# A minibinder for a MarR-type protein

A lone tryptophan sits among the leucines and valines of a largely helical surface on the target, an HTH MarR-type domain-containing protein from Pseudonocardiaceae. Its candidate partner is a 64-residue minibinder. All structures here are computer models, and all binding effects are predicted from them rather than measured.

Target sequence: MERRIEELVRPPHGPGLDAWRVLDLLADGEGHPMSEIAAHAMVPAPTLTKIVDRLVERGLVYRRPDEIDRRRVLVLLAARGRELHGSLRAGVDAVEREVHDALGPDADLVLAALERLRHS

Starting binder: DDDDDDEEERIFRDIALYIFSKLLEEAKEQGNERAIKAIARAAIRFAKRYGGDAAEEFLKKLLA

Backbone model:
């Protein structure tokens, strides 16, 4: 299978979407090292550093040394970040529900296609 | 400080625009005109509730 590296490195989306993917991963309540966050959000490490620095500056996340390996740094949601994530999740759920209701029998076809795109 | 609230609003708008853009892209690819209209109306309501006037105008252009 052949892919263009350019398509993998620079997905066409705004910087807020990258920030959301970081917040959404951290919402599990666990601390995550930067390497794990970068893999999940599918962003290059330098890009992730800028995102996390901005989220820290805004008081949405914070860094903490890993108690097991103090050379590692974990990123966690701050209280304000958890509140923002919850509000955004509720809004997204409401939108998905509205779309589902409007589509009726067609909803599964469209939503299933979107789920396949999210995981590809 | 006050810029933090603007940044949070921008994150929110980018998420919403991405989600609706992907839903619209798929509905257009399937030729499902009813789905296109439904997704677009939901996106406009979302933008009015959470995203402000700029996001609303962008979403209206997606419907054209």
């Amino acid at each position: 299978m052949e892919r263009r590296i350019e398509e993998l490195v620079r997905p066409p989306h705004g910087p807020g979407l990258d920030a959301w993917r970081v917040l959404d991963l951290l919402a599990d309540g666990e601390g995550h090292p930067m390497s794990e966050i970068a893999a999940h959000a599918m962003v290059p490490a330098p890009t992730l550093t800028k995102i996390v620095d901005r989220l820290v500056e805004r008081g949405l996340v914070y860094r903490r040394p890993d108690e097991i390996d103090r050379r590692r740094v974990l990123v966690l949601l701050a209280a304000r970040g958890r509140e923002l994530h919850g509000s955004l999740r509720a809004g997204v759920d409401a939108v998905e529900r509205e779309v589902h209701d409007a589509l009726g029998p067609d909803a599964d076809l469209v939503l299933a296609a979107l789920e396949r795109l999210r995981h590809s | 400080d006050d810029d933090d609230d603007d940044e949070e609003e921008r994150i929110f708008r980018d998420i919403a625009l991405y989600i609706f853009s992907k839903l619209l892209e798929e509905a257009k690819e399937q030729g499902n005109e009813r789905a296109i209209k439904a997704i677009a109306r939901a996106a406009i309501r979302f933008a009015k509730r959470y995203g402000g006037d700029a996001a609303e105008e962008f979403l209206k252009k997606l419907l054209a």

Replacements are always in the binder, and each variant is built on and compared with the current lead. At first this is the starting design, which cannot be placed on the target with confidence.

## The binder's first and second helices

Logged Asp14Asn, Ile15Met and Tyr50Asn. Predicted affinity for the target: worsened. The first helix loses a negative charge and trades a branched side chain for a flexible one, while the second loses an aromatic ring. Neither design has a dependable placement, so contacts cannot explain the decline.

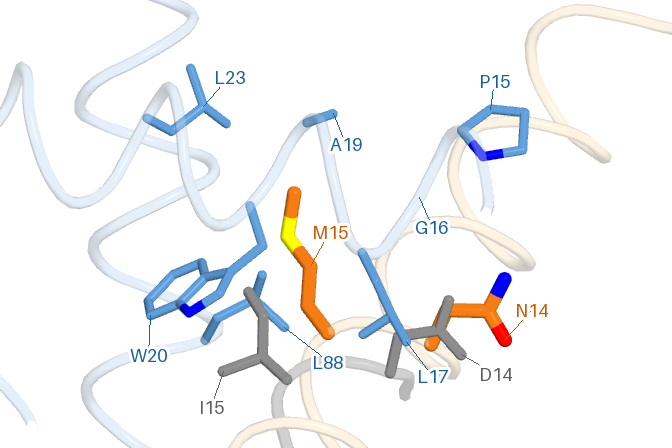
Ile15Met and Asp14Asn near target Gly16, Leu17 and Trp20, with old side chains in gray, new ones in orange and target residues in blue. Dashes in these pictures mark polar contacts in a single prediction; the discussion ignores those that don't recur across predictions.

The variant with Asp4Leu, Ile15Met and Tyr18Leu probably binds worse, according to the prediction. Leucines take over from an acid and an aromatic residue, making the first helix greasier, but no clear binding arrangement emerges.

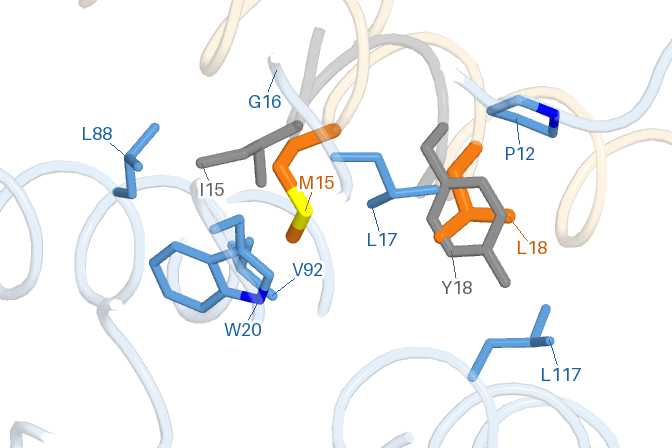
Tyr18Leu and Ile15Met with target Leu17, Trp20, Val92 and Leu117.

With Asp4Ile and Ile39Trp, the modelled complex seems more loosely bound. One replacement removes a charge near the binder's N-terminus, and the other puts a bulky ring on the second helix. The placement is still too uncertain to suggest a cause.

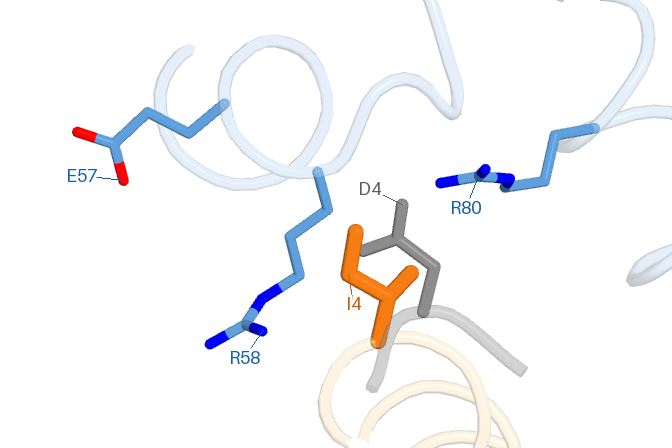
Asp4Ile with target Glu57, Arg58 and Arg80.

As far as predicted binding goes, Arg10Tyr with Tyr18Lys is detrimental. In effect, a positive charge and an aromatic ring swap places along the first helix. There are again no reliable contacts to interpret, and the starting design remains the current lead.

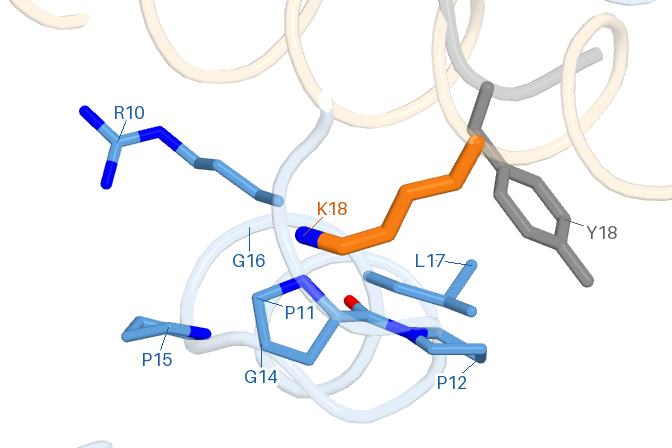
Tyr18Lys with target Pro11, Pro12, Pro15 and Leu17.

Let's talk about Phe46Tyr. It is predicted to help binding. The binder now takes up a well-defined position, with Tyr46 on its second helix resting against target Val95 and Glu98 and hydrogen bonding to the latter. Tyrosine keeps the ring and adds a hydroxyl, which plausibly suits a spot where a nonpolar side chain adjoins an acid. This single replacement earns the credit, and the variant becomes the current lead.

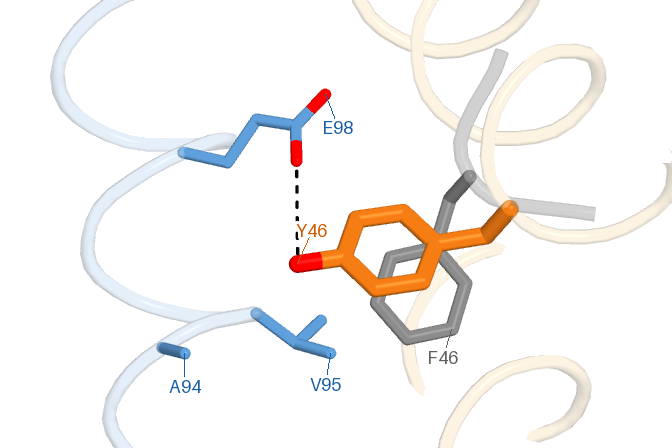
Phe46Tyr with target Ala94, Val95 and Glu98, the old binder superimposed on the new pose.

## Along the target's nonpolar helical faces

Ala35Phe with Ala42Arg appears severely detrimental to predicted binding. In the current lead, both second-helix alanines just graze the target, Ala35 at its Leu103 and Val110, and Ala42 at its Glu98. With the larger residues, the defined placement is lost. One or both positions may lack room for so much bulk.

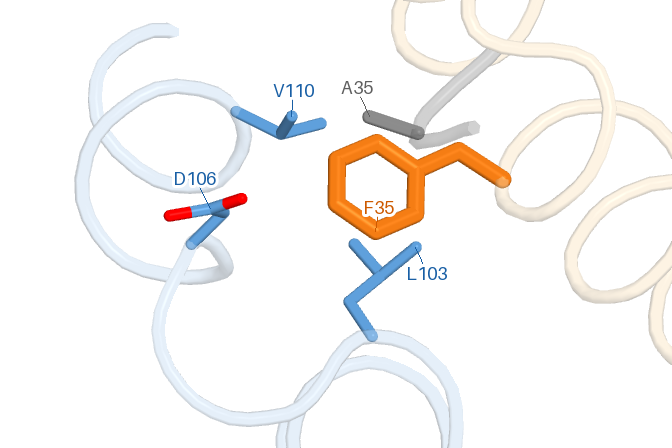
Ala35Phe with target Leu103, Asp106 and Val110.

Logged Glu7Val, Ala16Leu and Ala35Leu. Predicted affinity: roughly maintained. On the first helix, position 7 still touches target Arg58 but gives up salt bridges to it and to Arg54, while Leu16 newly reaches target Val95. Leu35 settles against target Leu103, Asp106 and Val110, so this position can hold more than an alanine. The added packing may be offset by the missing salt bridges and by contacts lost with target Ala102 and Ala113. These replacements are not kept.

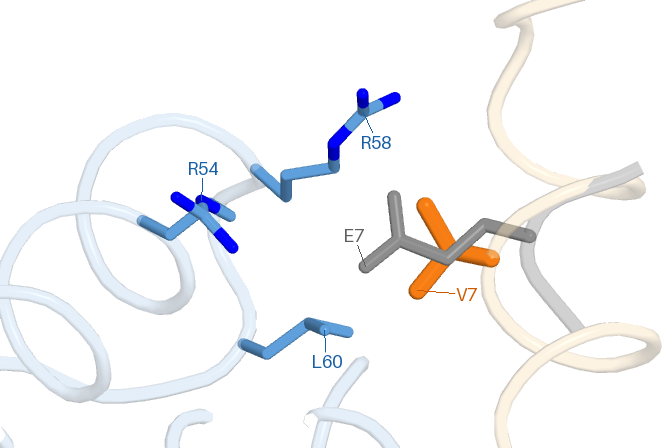
Glu7Val with target Arg54, Arg58 and Leu60.

The Tyr18Leu and Phe58Ile variant is expected to bind far worse. Binder Tyr18 lies against target Leu17 in the current lead, whereas binder Phe58, on the third helix, has no consistent target contact. The variant can no longer be placed reliably. Losing the first ring may weaken the interface, and losing the second may disturb the binder's own fold.

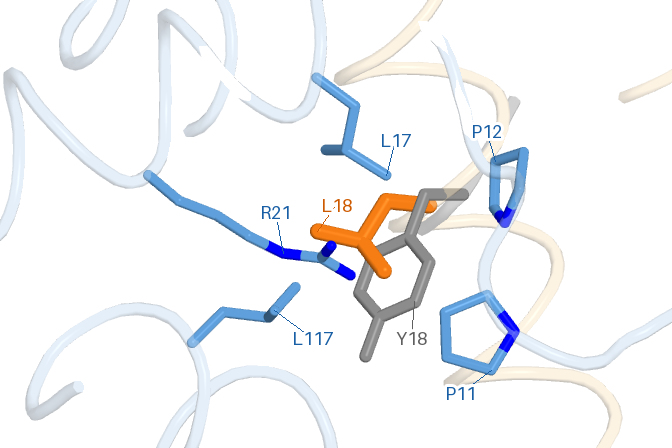
Tyr18Leu with target Pro12, Leu17, Arg21 and Leu117.

## The polar edges and the surface between them

With Asp14Ser and Arg34Lys, the computed complex seems more loosely bound. In the current lead, Asp14 hydrogen bonds to the backbone of target Gly16, and Arg34 forms a salt bridge with target Asp106. Serine is shorter and uncharged, while lysine keeps the charge but lacks arginine's forked hydrogen-bonding group. Either difference could matter, but the variant's placement is too uncertain to tell.

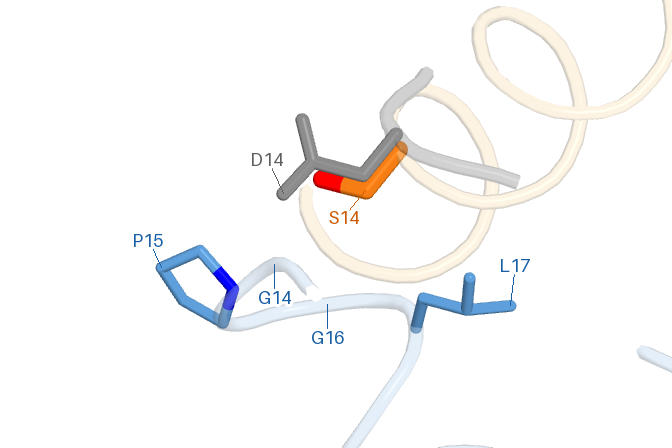
Asp14Ser with target Gly14, Pro15, Gly16 and Leu17.

As far as predicted binding goes, the combination of Glu7Phe, Phe12Met and Ala54Asp is beneficial. Position 7 trades its salt bridges for packing against target Leu55, Arg58 and Leu60, where a ring can cover both leucines and the arginine's hydrocarbon stem. Flexible Met12 keeps the contact with target Gly91 and shifts from Val95 to Leu88 and Val92. Binder position 54 stays off the interface. Better nonpolar fit is a likely explanation, though no replacement is isolated. All three enter the current lead.

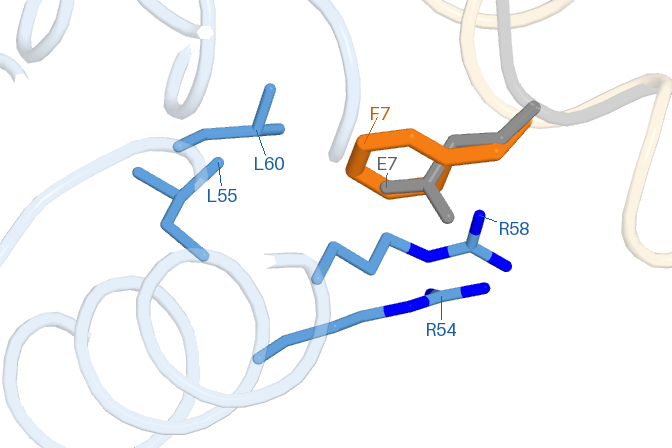
Glu7Phe with target Arg54, Leu55, Arg58 and Leu60.

Let's talk about Ile11Tyr, Ala42Asp and Arg45Leu. Together they badly hurt predicted binding. In the current lead, Ile11 nestles among target Gly16, Ala19 and Leu88, Ala42 rests on target Val99, and Arg45 skims target Glu98 and Ala102. The variant has no trustworthy placement. Tyrosine may be too large for its niche, and aspartate would bring a charge up against a valine.

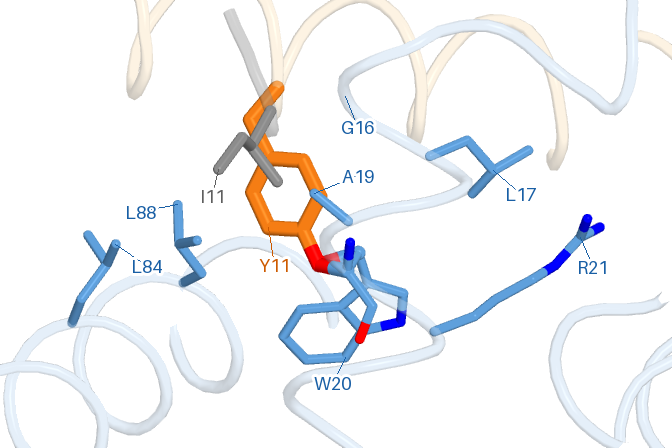
Ile11Tyr with target Gly16, Ala19, Trp20 and Leu88.

Leu23Thr with Ile39Val appears beneficial to binding in the model. On the first helix, Leu23 touches target Val99, Val110, Leu111 and Leu114, of which Thr23 keeps only Val99. Val39 meets target Leu103 just as isoleucine does. Nearby, binder Glu26 gains contact with target Leu114, and binder Gln30 reaches target Val110 and hydrogen bonds to the backbone of Leu109. The smaller side chains may let the helices seat differently, so that neighbours make up for the lost packing. Both replacements are carried forward.

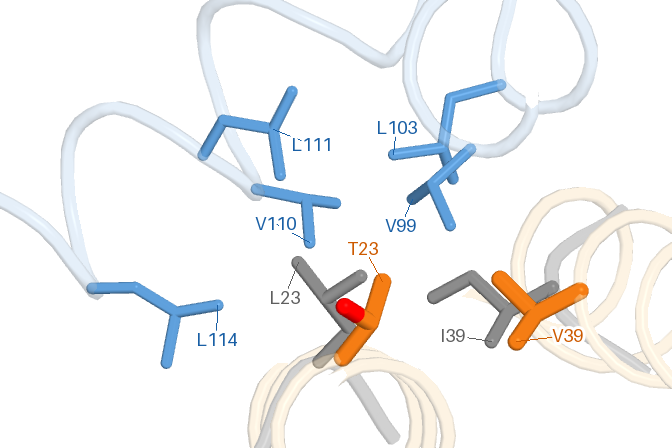
Leu23Thr and Ile39Val with target Val99, Leu103, Val110 and Leu114.

## Around target Arg58 and Asp106

Logged Phe7Trp, Asp14Phe and Arg34His. Predicted affinity: greatly worsened. Trp7 occupies much the same patch as phenylalanine, leaving target Arg54 and reaching Leu84. Phe14 still touches target Gly16 but loses the hydrogen bond to its backbone, and His34 offers target Asp106 a hydrogen bond in place of a salt bridge. The weakened polar contacts are plausible culprits, although the larger ring at position 7 cannot be cleared.

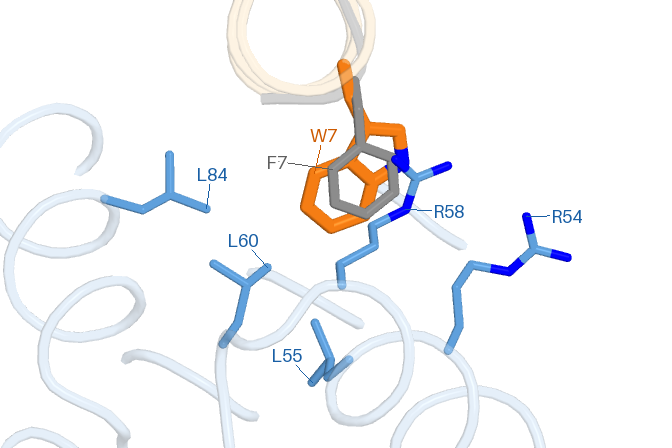
Phe7Trp with target Leu55, Arg58, Leu60 and Leu84.

The variant with Asp3Ser, Ile15Val and Lys22Gln probably binds better, as modelled. Val15 keeps isoleucine's contacts with target Trp20 and Val92 and adds Leu17. Ser3, in the N-terminal loop, now brushes target Arg58, while position 22 stays only marginally in touch with target Leu114. Elsewhere, binder Asp2 gains a backbone hydrogen bond to target Arg58, and binder Asp4 a salt bridge with target Arg80. This suggests a slight reseating of the first helix, and the variant becomes the current lead.

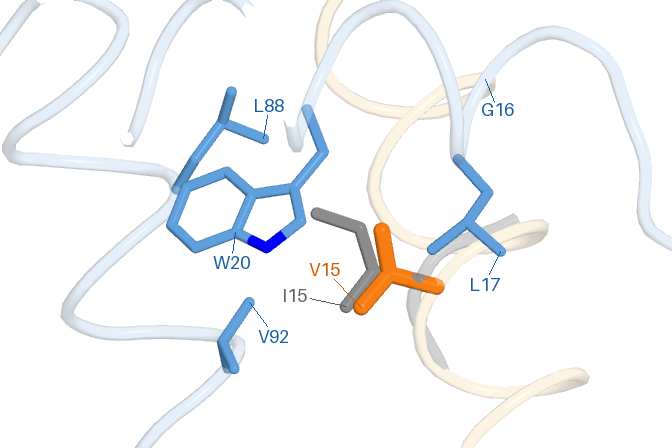
Ile15Val with target Leu17, Trp20 and Val92.

With Asp2Leu, Arg34Tyr and Ala38Ser, the predicted complex seems more loosely bound. Leu2 preserves the backbone hydrogen bond to target Arg58 but not the salt bridge. Tyr34 gives up the charge pairing with target Asp106 and only grazes Leu103, and binder Gln30 lets go of target Leu109. Ser38 gains packing and a hydrogen bond to the backbone of target Ala102, apparently too little to compensate.

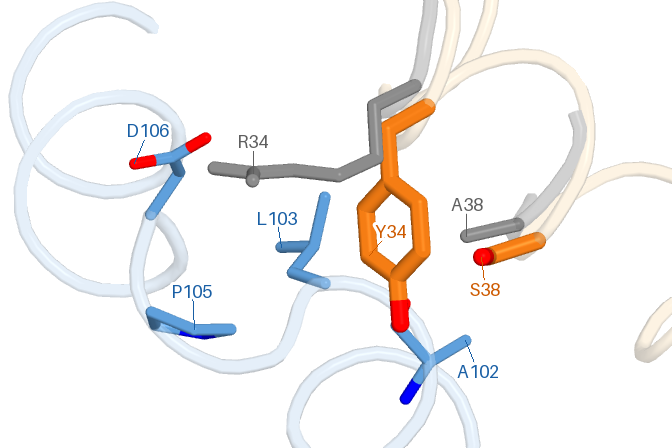
Arg34Tyr and Ala38Ser with target Ala102, Leu103 and Asp106.

As far as predicted binding goes, Asn32Lys with Ala38Gly is about neutral. In the loop between the first two helices, Lys32 turns a hydrogen bond with target Asp106 into a salt bridge, but binder Arg34 loses its own bridge to that acid. Gly38, like alanine, hardly meets target Ala102. One charge pair seems simply to stand in for another, and the current lead is unchanged.

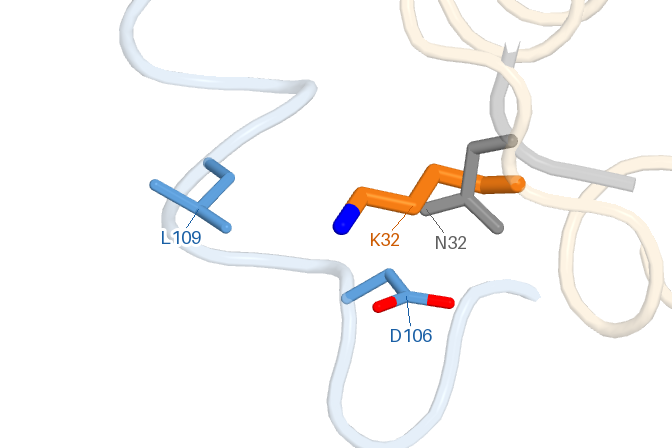
Asn32Lys with target Asp106 and Leu109.

## The whole interface

The best design carries Asp3Ser, Glu7Phe, Phe12Met, Ile15Val, Lys22Gln, Leu23Thr, Ile39Val, Phe46Tyr and Ala54Asp. It is predicted to bind far better than the start, with a confidently modelled interface.

Final binder: DDSDDDFEERIMRDVALYIFSQTLEEAKEQGNERAIKAVARAAIRYAKRYGGDDAEEFLKKLLA

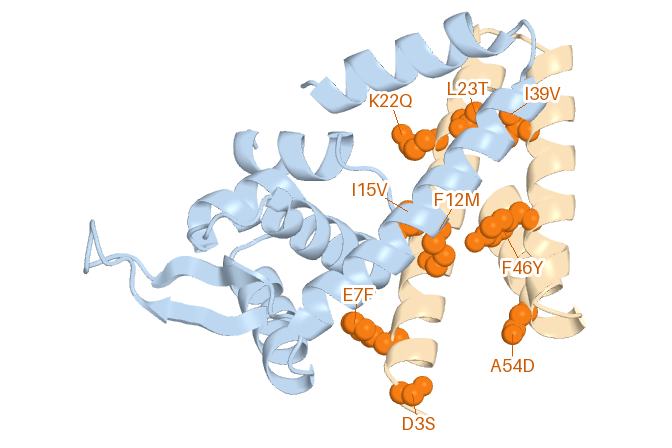
The final complex, with the target in pale blue, the binder in pale orange and side chains that differ from the start as orange spheres.

The predictions favor a nonpolar stripe along the binder's first helix: Phe7 against target Leu55 and Leu60, compact Ile11 and Val15 against target Trp20, Met12 over target Gly91 and Val92, and Tyr18 on target Leu17. Modest side chains, Thr23 and Val39, suit target Val99 and Leu103. Binder Tyr46, the only replacement tested alone, covers target Val95, although in the final model target Glu98 pairs with binder Arg49 instead.

Around this core, they favor matched polar groups: acids at binder positions 2 and 4 for target Arg58 and Arg80, Asp14 for the backbone of target Gly16, Gln30 for that of target Leu109, and Arg34 for target Asp106.

They disfavor replacing binder Asp14, Tyr18 or Arg34, putting a large ring at position 11, or putting a charge at position 42, though each warning rests on variants with several replacements. Extra bulk brings no dependable gain in predicted affinity, and a new contact is best weighed against whatever it displaces.